Designing a nanobody against a bacterial DUF433 domain-containing protein

Target sequence: MERTKVKQRHPLIVKRRDICGGRPTIAGTRIKVSQIVLEYEHLGWTPDEIVRAHPHLTLSQIHAALAYYYDHPEEINEEMRESEELVESLKGEYAKRPTAEAV

Starting nanobody (VHH) sequence: QVQLVESGGGLVQAGGSLRLSCAASGSISRFALLGWYRQAPGKQRELVAAIILGVLISYADSVKGRFTLSRDNAKNTVYLQMNSLKPEDTAVYYCNVYGPYEYWGQGTQVTVSS

Here is the predicted structure of the unmutated complex.
Amino acid sequence: MERTKVKQRHPLIVKRRDICGGRPTIAGTRIKVSQIVLEYEHLGWTPDEIVRAHPHLTLSQIHAALAYYYDHPEEINEEMRESEELVESLKGEYAKRPTAEAV
Amino acid sequence: QVQLVESGGGLVQAGGSLRLSCAASGSISRFALLGWYRQAPGKQRELVAAIILGVLISYADSVKGRFTLSRDNAKNTVYLQMNSLKPEDTAVYYCNVYGPYEYWGQGTQVTVSS
Repeated sequence: MERTKVKQRHPLIVKRRDICGGRPTIAGTRIKVSQIVLEYEHLGWTPDEIVRAHPHLTLSQIHAALAYYYDHPEEINEEMRESEELVESLKGEYAKRPTAEAV
Repeated sequence: QVQLVESGGGLVQAGGSLRLSCAASGSISRFALLGWYRQAPGKQRELVAAIILGVLISYADSVKGRFTLSRDNAKNTVYLQMNSLKPEDTAVYYCNVYGPYEYWGQGTQVTVSS
């Protein structure tokens, strides 16, 4: 019988049904755990570089996202492969970026 | 500081092929996005193909099935293989990397004659 009902292992990580399709996010934000993991594990960014890219996050929140990942690697790895919303956000950002056309 | 140098552009007949290369002066594996944009005369710069977050490759609808993006991390080089070229592919093609910093190449001209 599994019943660790009074313990919260990852209190800074939440799954809300109407936010990012219920995927794990940092509480109080719309930042997915999978995004933090991609930046840290696959791109090799330091926690300080992640804060630079997400200045509203703390190092505590970043490490909490990584701790969740190490407890749930299959869940997060599959999400990273299927993260169409992240792709569209980056594509939209690049579509709006200024260029040096006024040369 | 990373410098990007494109090569492989030129003049080609419709139906032909070109392979663009983008040589980086440093590691490309750490950027959130790396790939190619293009800008035709009188049009806005548009994304052609990108590797996003190291795992996903995205193509503009107009080039799917004809263009192939690849990379060689050991050579710090990104490639765009362009097949079945059309006159509407005529543009300056720019190599780009983004996140946490952004760098652009100077661009390489591709001209497709009918």

Residues are numbered sequentially along each chain, not by an antibody scheme. The site on the target includes a patch around Trp45, Glu49 and Arg52, and a helical stretch bearing Val87, Leu90, Lys91 and Tyr94, followed by Arg97. At the start, the binder's CDR1 and CDR3 loops reach both regions, while CDR2 rests on the target's Leu38, Val87 and Leu90.

Every structure and effect here comes from comparing computer predictions, and none is measured. Each step makes a change to the binder's baseline, the best design so far.

Q: How does Arg30Ile, in CDR1, look for binding?

A: Poor; predicted binding deteriorates. Arg30 forms a salt bridge with the target's Glu49 and a backbone hydrogen bond to its Trp45. With isoleucine, the binder cannot be placed with confidence. Losing the charge pairing may contribute, and the baseline keeps arginine.

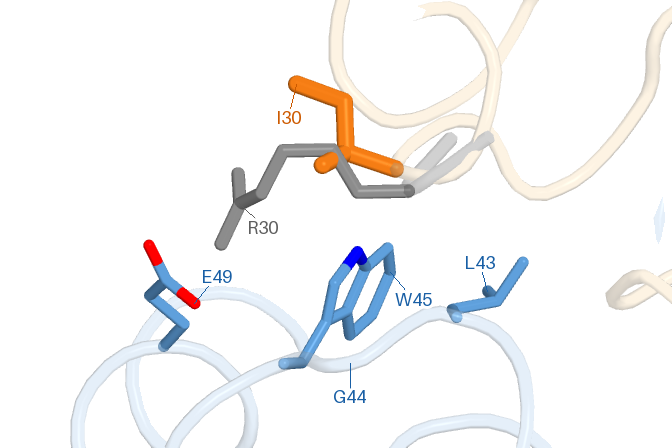
Arg30Ile near the target's Trp45 and Glu49, with the old side chain gray, the new one orange and target residues blue. Only one of the repeated predictions is pictured each time, with dashes for its possible hydrogen bonds; the text counts only contacts that most of the models share.

Q: Does Ile52Trp, in CDR2, damage the interface?

A: No, predicted binding holds. Ile52 only grazes the target's Lys91, whereas tryptophan packs against it and the binder shifts position. The larger contact brings no clear benefit, so isoleucine stays.

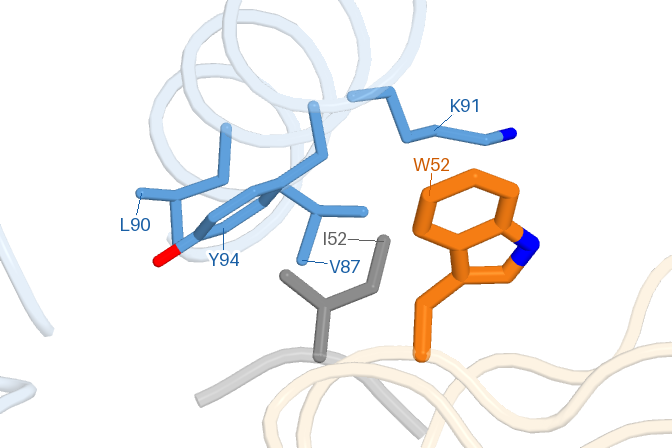
Ile52Trp near the target's Leu90, Lys91 and Tyr94.

Q: Does the Gly99Arg variant, changed in CDR3, hold the target more tightly?

A: Seemingly not; its predicted grip loosens. Gly99 lightly brushes the target's Trp45, and arginine leaves the binding arrangement uncertain. The loop may need glycine's small size or flexibility. The change is dropped.

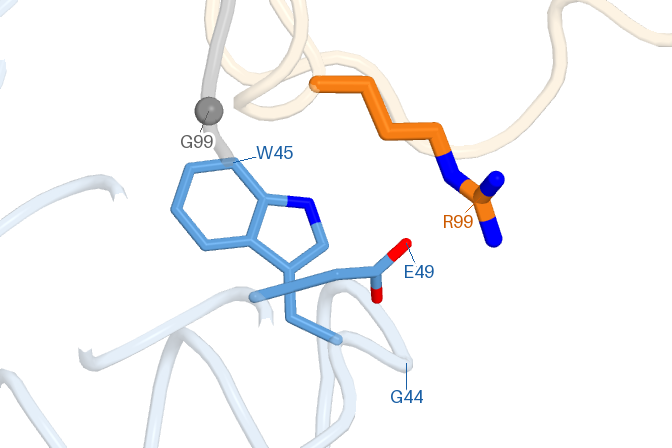
Gly99Arg near the target's Trp45 and Glu49.

Q: How does Tyr98Phe, in CDR3, affect recognition of the target?

A: Predicted recognition looks essentially the same. Both rings pack against the target's Tyr94 and Arg97, suggesting that the hydroxyl is dispensable. The binder's Leu47 gains contact with the target's Ala95, but with no overall advance, tyrosine remains.

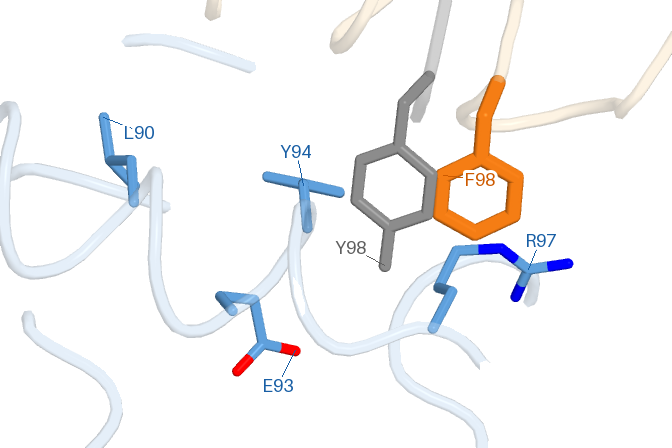
Tyr98Phe beside the target's Tyr94 and Arg97.

Q: What would you expect Pro100Asn, in CDR3, to do to binding strength?

A: Weaken it, by the prediction. Pro100 lies against the target's Trp45, and with asparagine no reliable complex emerges. Proline probably both stiffens the loop and offers a nonpolar face to the tryptophan ring, so a flexible, polar residue would be a poor substitute. Proline is retained.

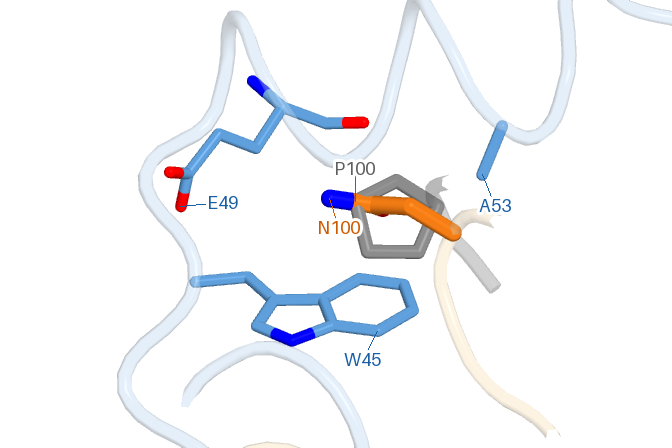
Pro100Asn near the target's Trp45 and Glu49.

Q: How does Ser58Ile, in CDR2, look for binding?

A: Promising: predicted binding improves. Ser58 scarcely reaches the target's Lys91, while isoleucine packs against it, plausibly using the greasy stretch of the lysine side chain. The binder's Ile52 also gains contact with the target's Tyr94, although the binder's Leu53 leaves the target's Leu38. Ser58Ile joins the baseline.

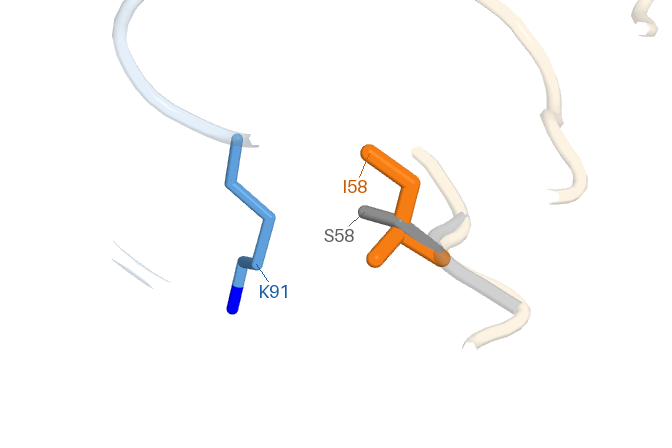
Ser58Ile beside the target's Lys91, with the old binder laid onto the new pose.

Q: With Ile58 in place, does Gly99Arg harm the interface?

A: Yes, binding is predicted to suffer. Glycine's light touch on the target's Trp45 again gives way to an uncertain placement. The repeat suggests a problem local to CDR3 that better packing in CDR2 does not offset. Glycine stays.

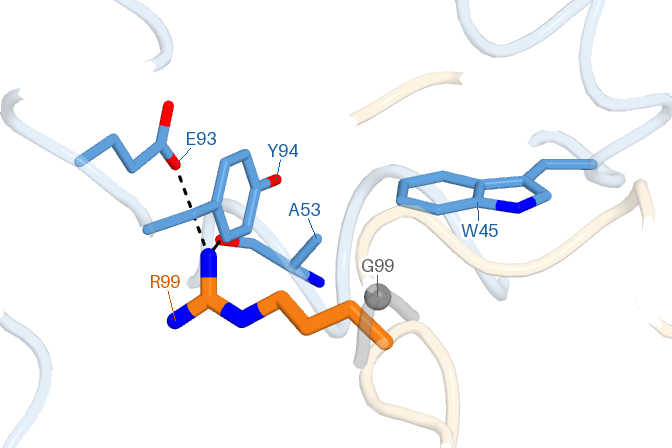
Gly99Arg near the target's Trp45 and Tyr94.

Q: Does the Leu33Met variant, changed in CDR1, grip more tightly?

A: Seemingly not; its predicted grip stays similar. Methionine packs on the target's Tyr94 as leucine does. One nonpolar side chain appears to stand in for the other, and the baseline keeps leucine.

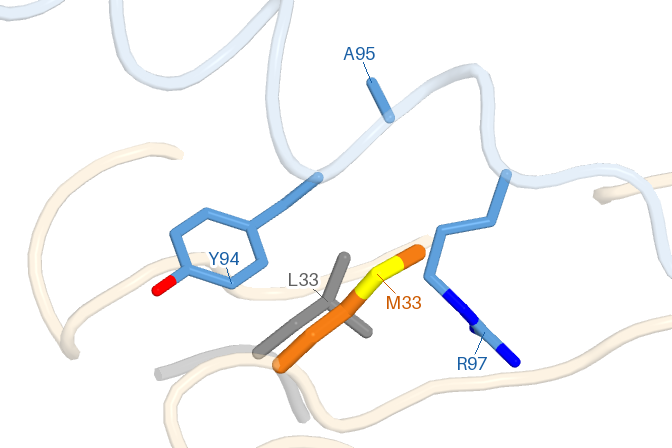
Leu33Met beside the target's Tyr94.

Q: What effect does Arg30Tyr have on recognition?

A: Predicted recognition suffers. Arginine's links to the target's Trp45 and Glu49 give way to a complex that cannot be modelled reliably. Tyrosine is large and can donate a hydrogen bond, but those traits apparently do not replace arginine's charged tip. The change is discarded.

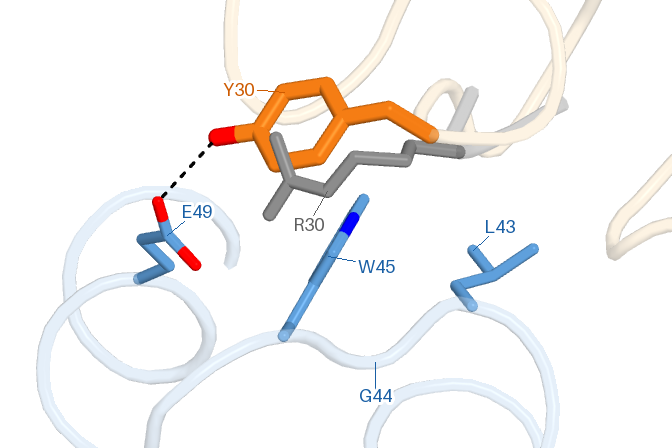
Arg30Tyr near the target's Trp45 and Glu49.

Q: What, if anything, should Tyr101Thr in CDR3 do to binding strength?

A: Probably nothing, as modelled. Tyr101 packs on the target's Glu49 and Arg52, whereas threonine makes no lasting contact. The binder's Leu56 also loses the target's Lys91, and its Pro100 loses Glu49. In exchange, the binder's Arg30 and Tyr37 hydrogen-bond to the target backbone at Gly44 and Ala95, respectively, and its Leu33 packs on Ala95. Gains and losses may cancel, and tyrosine stays.

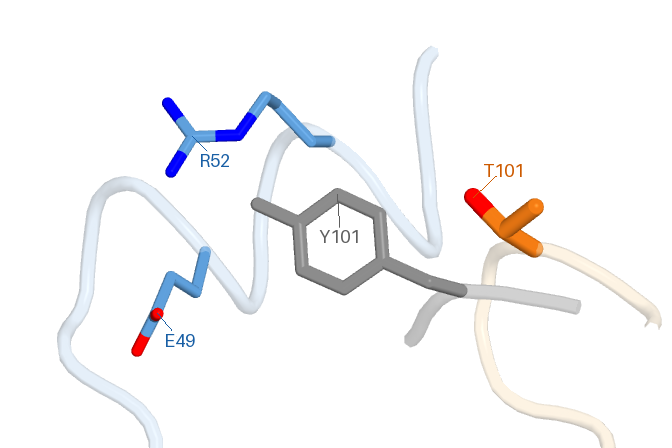
Tyr101Thr near the target's Glu49 and Arg52.

Q: How does Ala32Met, in CDR1, look for binding?

A: Poor; computed binding declines. Ala32 nestles against the target's Trp45 and Tyr94, and methionine leaves the binder without a convincing placement. The space by these rings probably suits a methyl group but not a long side chain. Alanine is kept.

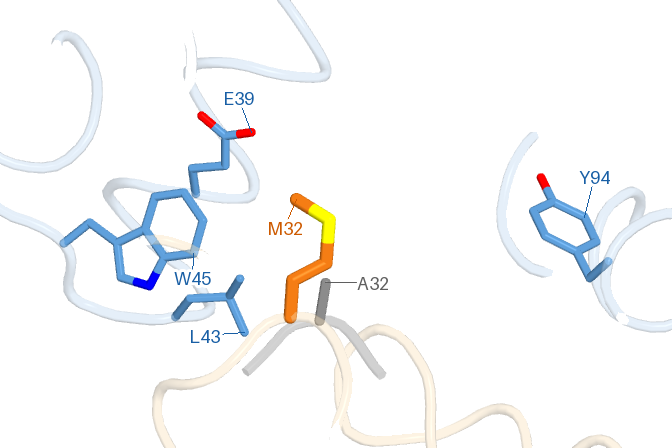
Ala32Met near the target's Trp45 and Tyr94.

Q: Does Arg30Lys damage the interface?

A: Yes, predicted binding suffers. Lysine keeps the positive charge, yet the arrangement in which arginine meets the target's Glu49 and Trp45 becomes uncertain. Charge alone therefore seems insufficient, and arginine's reach and flat, hydrogen-bonding guanidinium group may matter too. The baseline is unchanged.

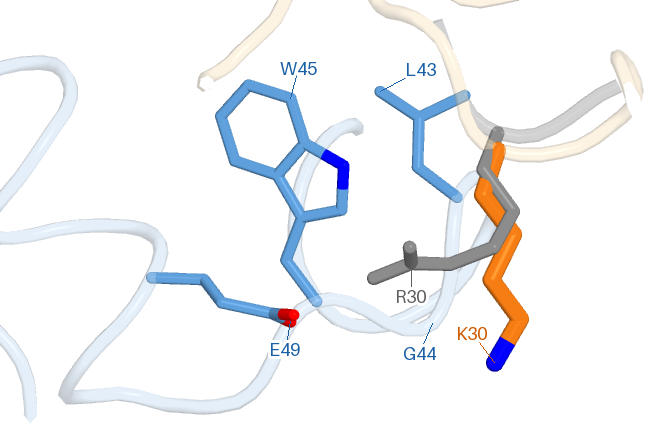
Arg30Lys near the target's Trp45 and Glu49.

Q: Does the Arg30Ser variant hold on more tightly?

A: Seemingly not; its predicted grip loosens greatly. Serine is short and neutral, so it cannot reproduce the salt bridge to the target's Glu49, and no trustworthy complex emerges. This fits the other substitutions here in pointing to a need for arginine itself, which stays.

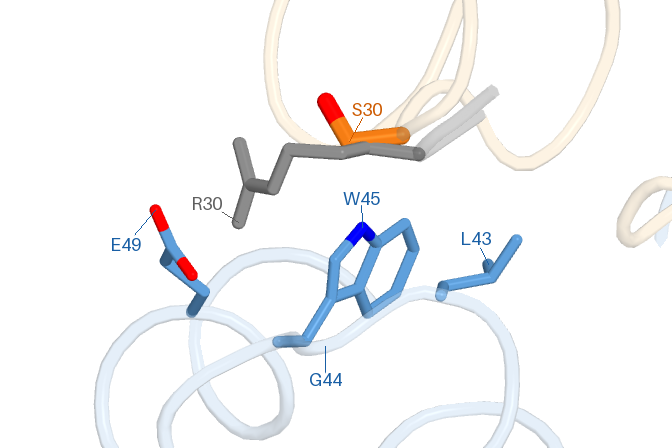
Arg30Ser near the target's Trp45 and Glu49.

Q: How does Leu33Ser affect recognition?

A: Recognition looks about the same in the prediction. Leucine's packing on the target's Tyr94 is replaced by a hydrogen bond from serine to that residue's backbone, and the binder's Leu53 regains the target's Leu38. The position seems to accept polar or nonpolar contact. Leucine remains in the baseline.

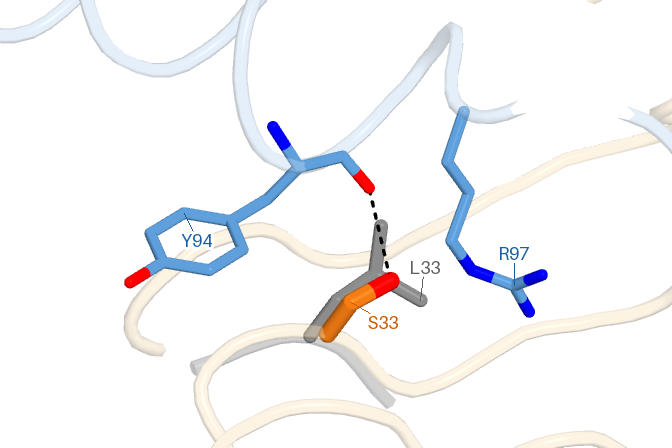
Leu33Ser near the target's Tyr94 and Arg97.

Q: What would you expect Val55Phe, in CDR2, to do to binding strength?

A: Strengthen it, according to the prediction. Val55 has no consistent contact with the target, but phenylalanine reaches its Leu90, plausibly covering nonpolar surface that valine is too short to bury. The binder's Leu47 and Leu53 also gain packing on the target's Ala95 and Leu38, respectively. Val55Phe is carried forward.

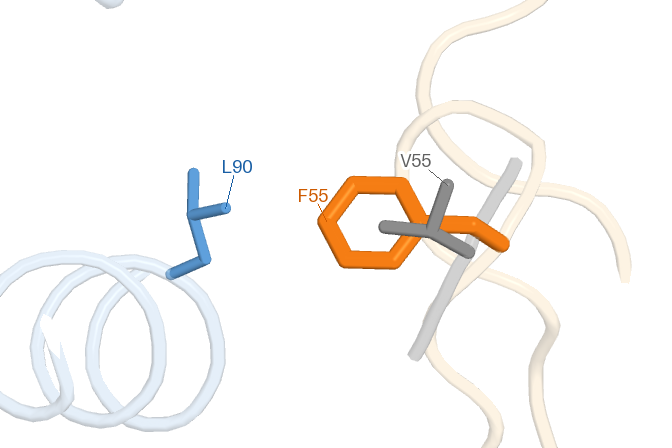
Val55Phe beside the target's Leu90.

Q: How does Leu34Val, in CDR1, look for binding?

A: Promising: modelled binding improves. Neither leucine nor valine makes sustained contact with the target, so the contacts do not explain the gain. An effect on the binder's own packing or loop shape is possible. Leu34Val enters the baseline.

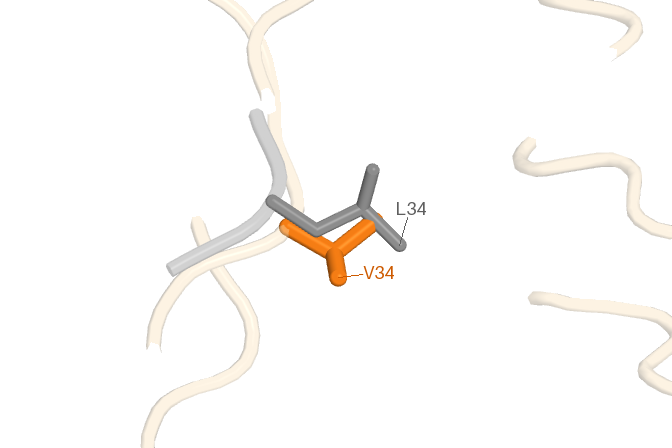
Leu34Val, with no target residue close enough to be drawn.

Q: Does Leu53Met, in CDR2, harm the interface?

A: No, it is predicted to benefit binding. Leu53 packs on the target's Leu38, Leu43 and Leu90. Methionine keeps these contacts and extends to Glu39 and Tyr94, probably because its longer, unbranched side chain fits further into this largely nonpolar patch. The change is kept.

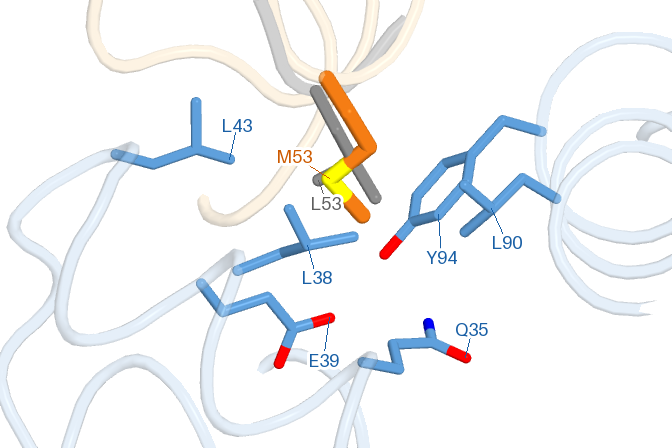
Leu53Met among the target's Leu38, Glu39, Leu43, Leu90 and Tyr94.

The best design overall combines Leu34Val, Leu53Met, Val55Phe and Ser58Ile. Its predicted binding is far better than that of the start, and its interface is modelled with confidence.

Final sequence: QVQLVESGGGLVQAGGSLRLSCAASGSISRFALVGWYRQAPGKQRELVAAIIMGFLIIYADSVKGRFTLSRDNAKNTVYLQMNSLKPEDTAVYYCNVYGPYEYWGQGTQVTVSS

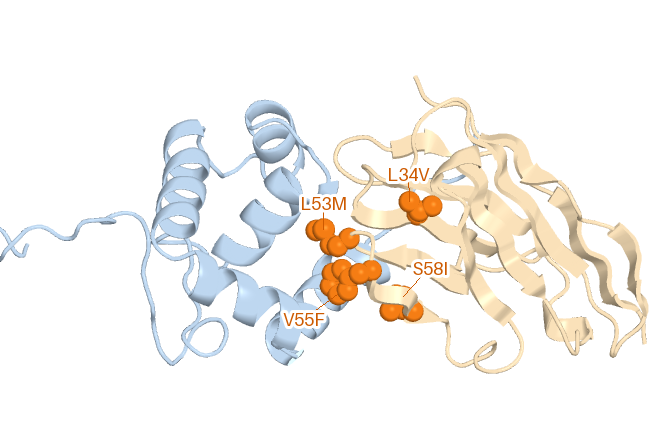
The whole final complex, with the target pale blue, the binder pale orange and side chains that differ from the start as orange spheres.

Around the target's Trp45 and Glu49, the predictions favor a precise fit: arginine at binder position 30 for the salt bridge, a small alanine at 32, and glycine and proline at 99 and 100. They argue against replacing Arg30, even with lysine, putting long side chains at 32 or 99, or exchanging Pro100 for asparagine.

In CDR2, they favor fuller nonpolar packing: Met53 in the target's leucine-rich patch, Phe55 on its Leu90, and Ile58 on its Lys91 and Ala95, alongside the binder's Leu56. Bulk alone is not enough, since tryptophan at 52 brings no gain. Valine is preferred to leucine at binder position 34, for reasons the contacts leave open.

At the target's Tyr94 and Arg97, either aromatic ring tried at binder position 98 serves, and positions 33 and 101 tolerate the alternatives tried. The binder's Asn96 and Glu102 also engage Arg97, and its framework residues Tyr37, Arg45 and Trp104 meet the target's Thr99 or Glu101, but no step tests their importance.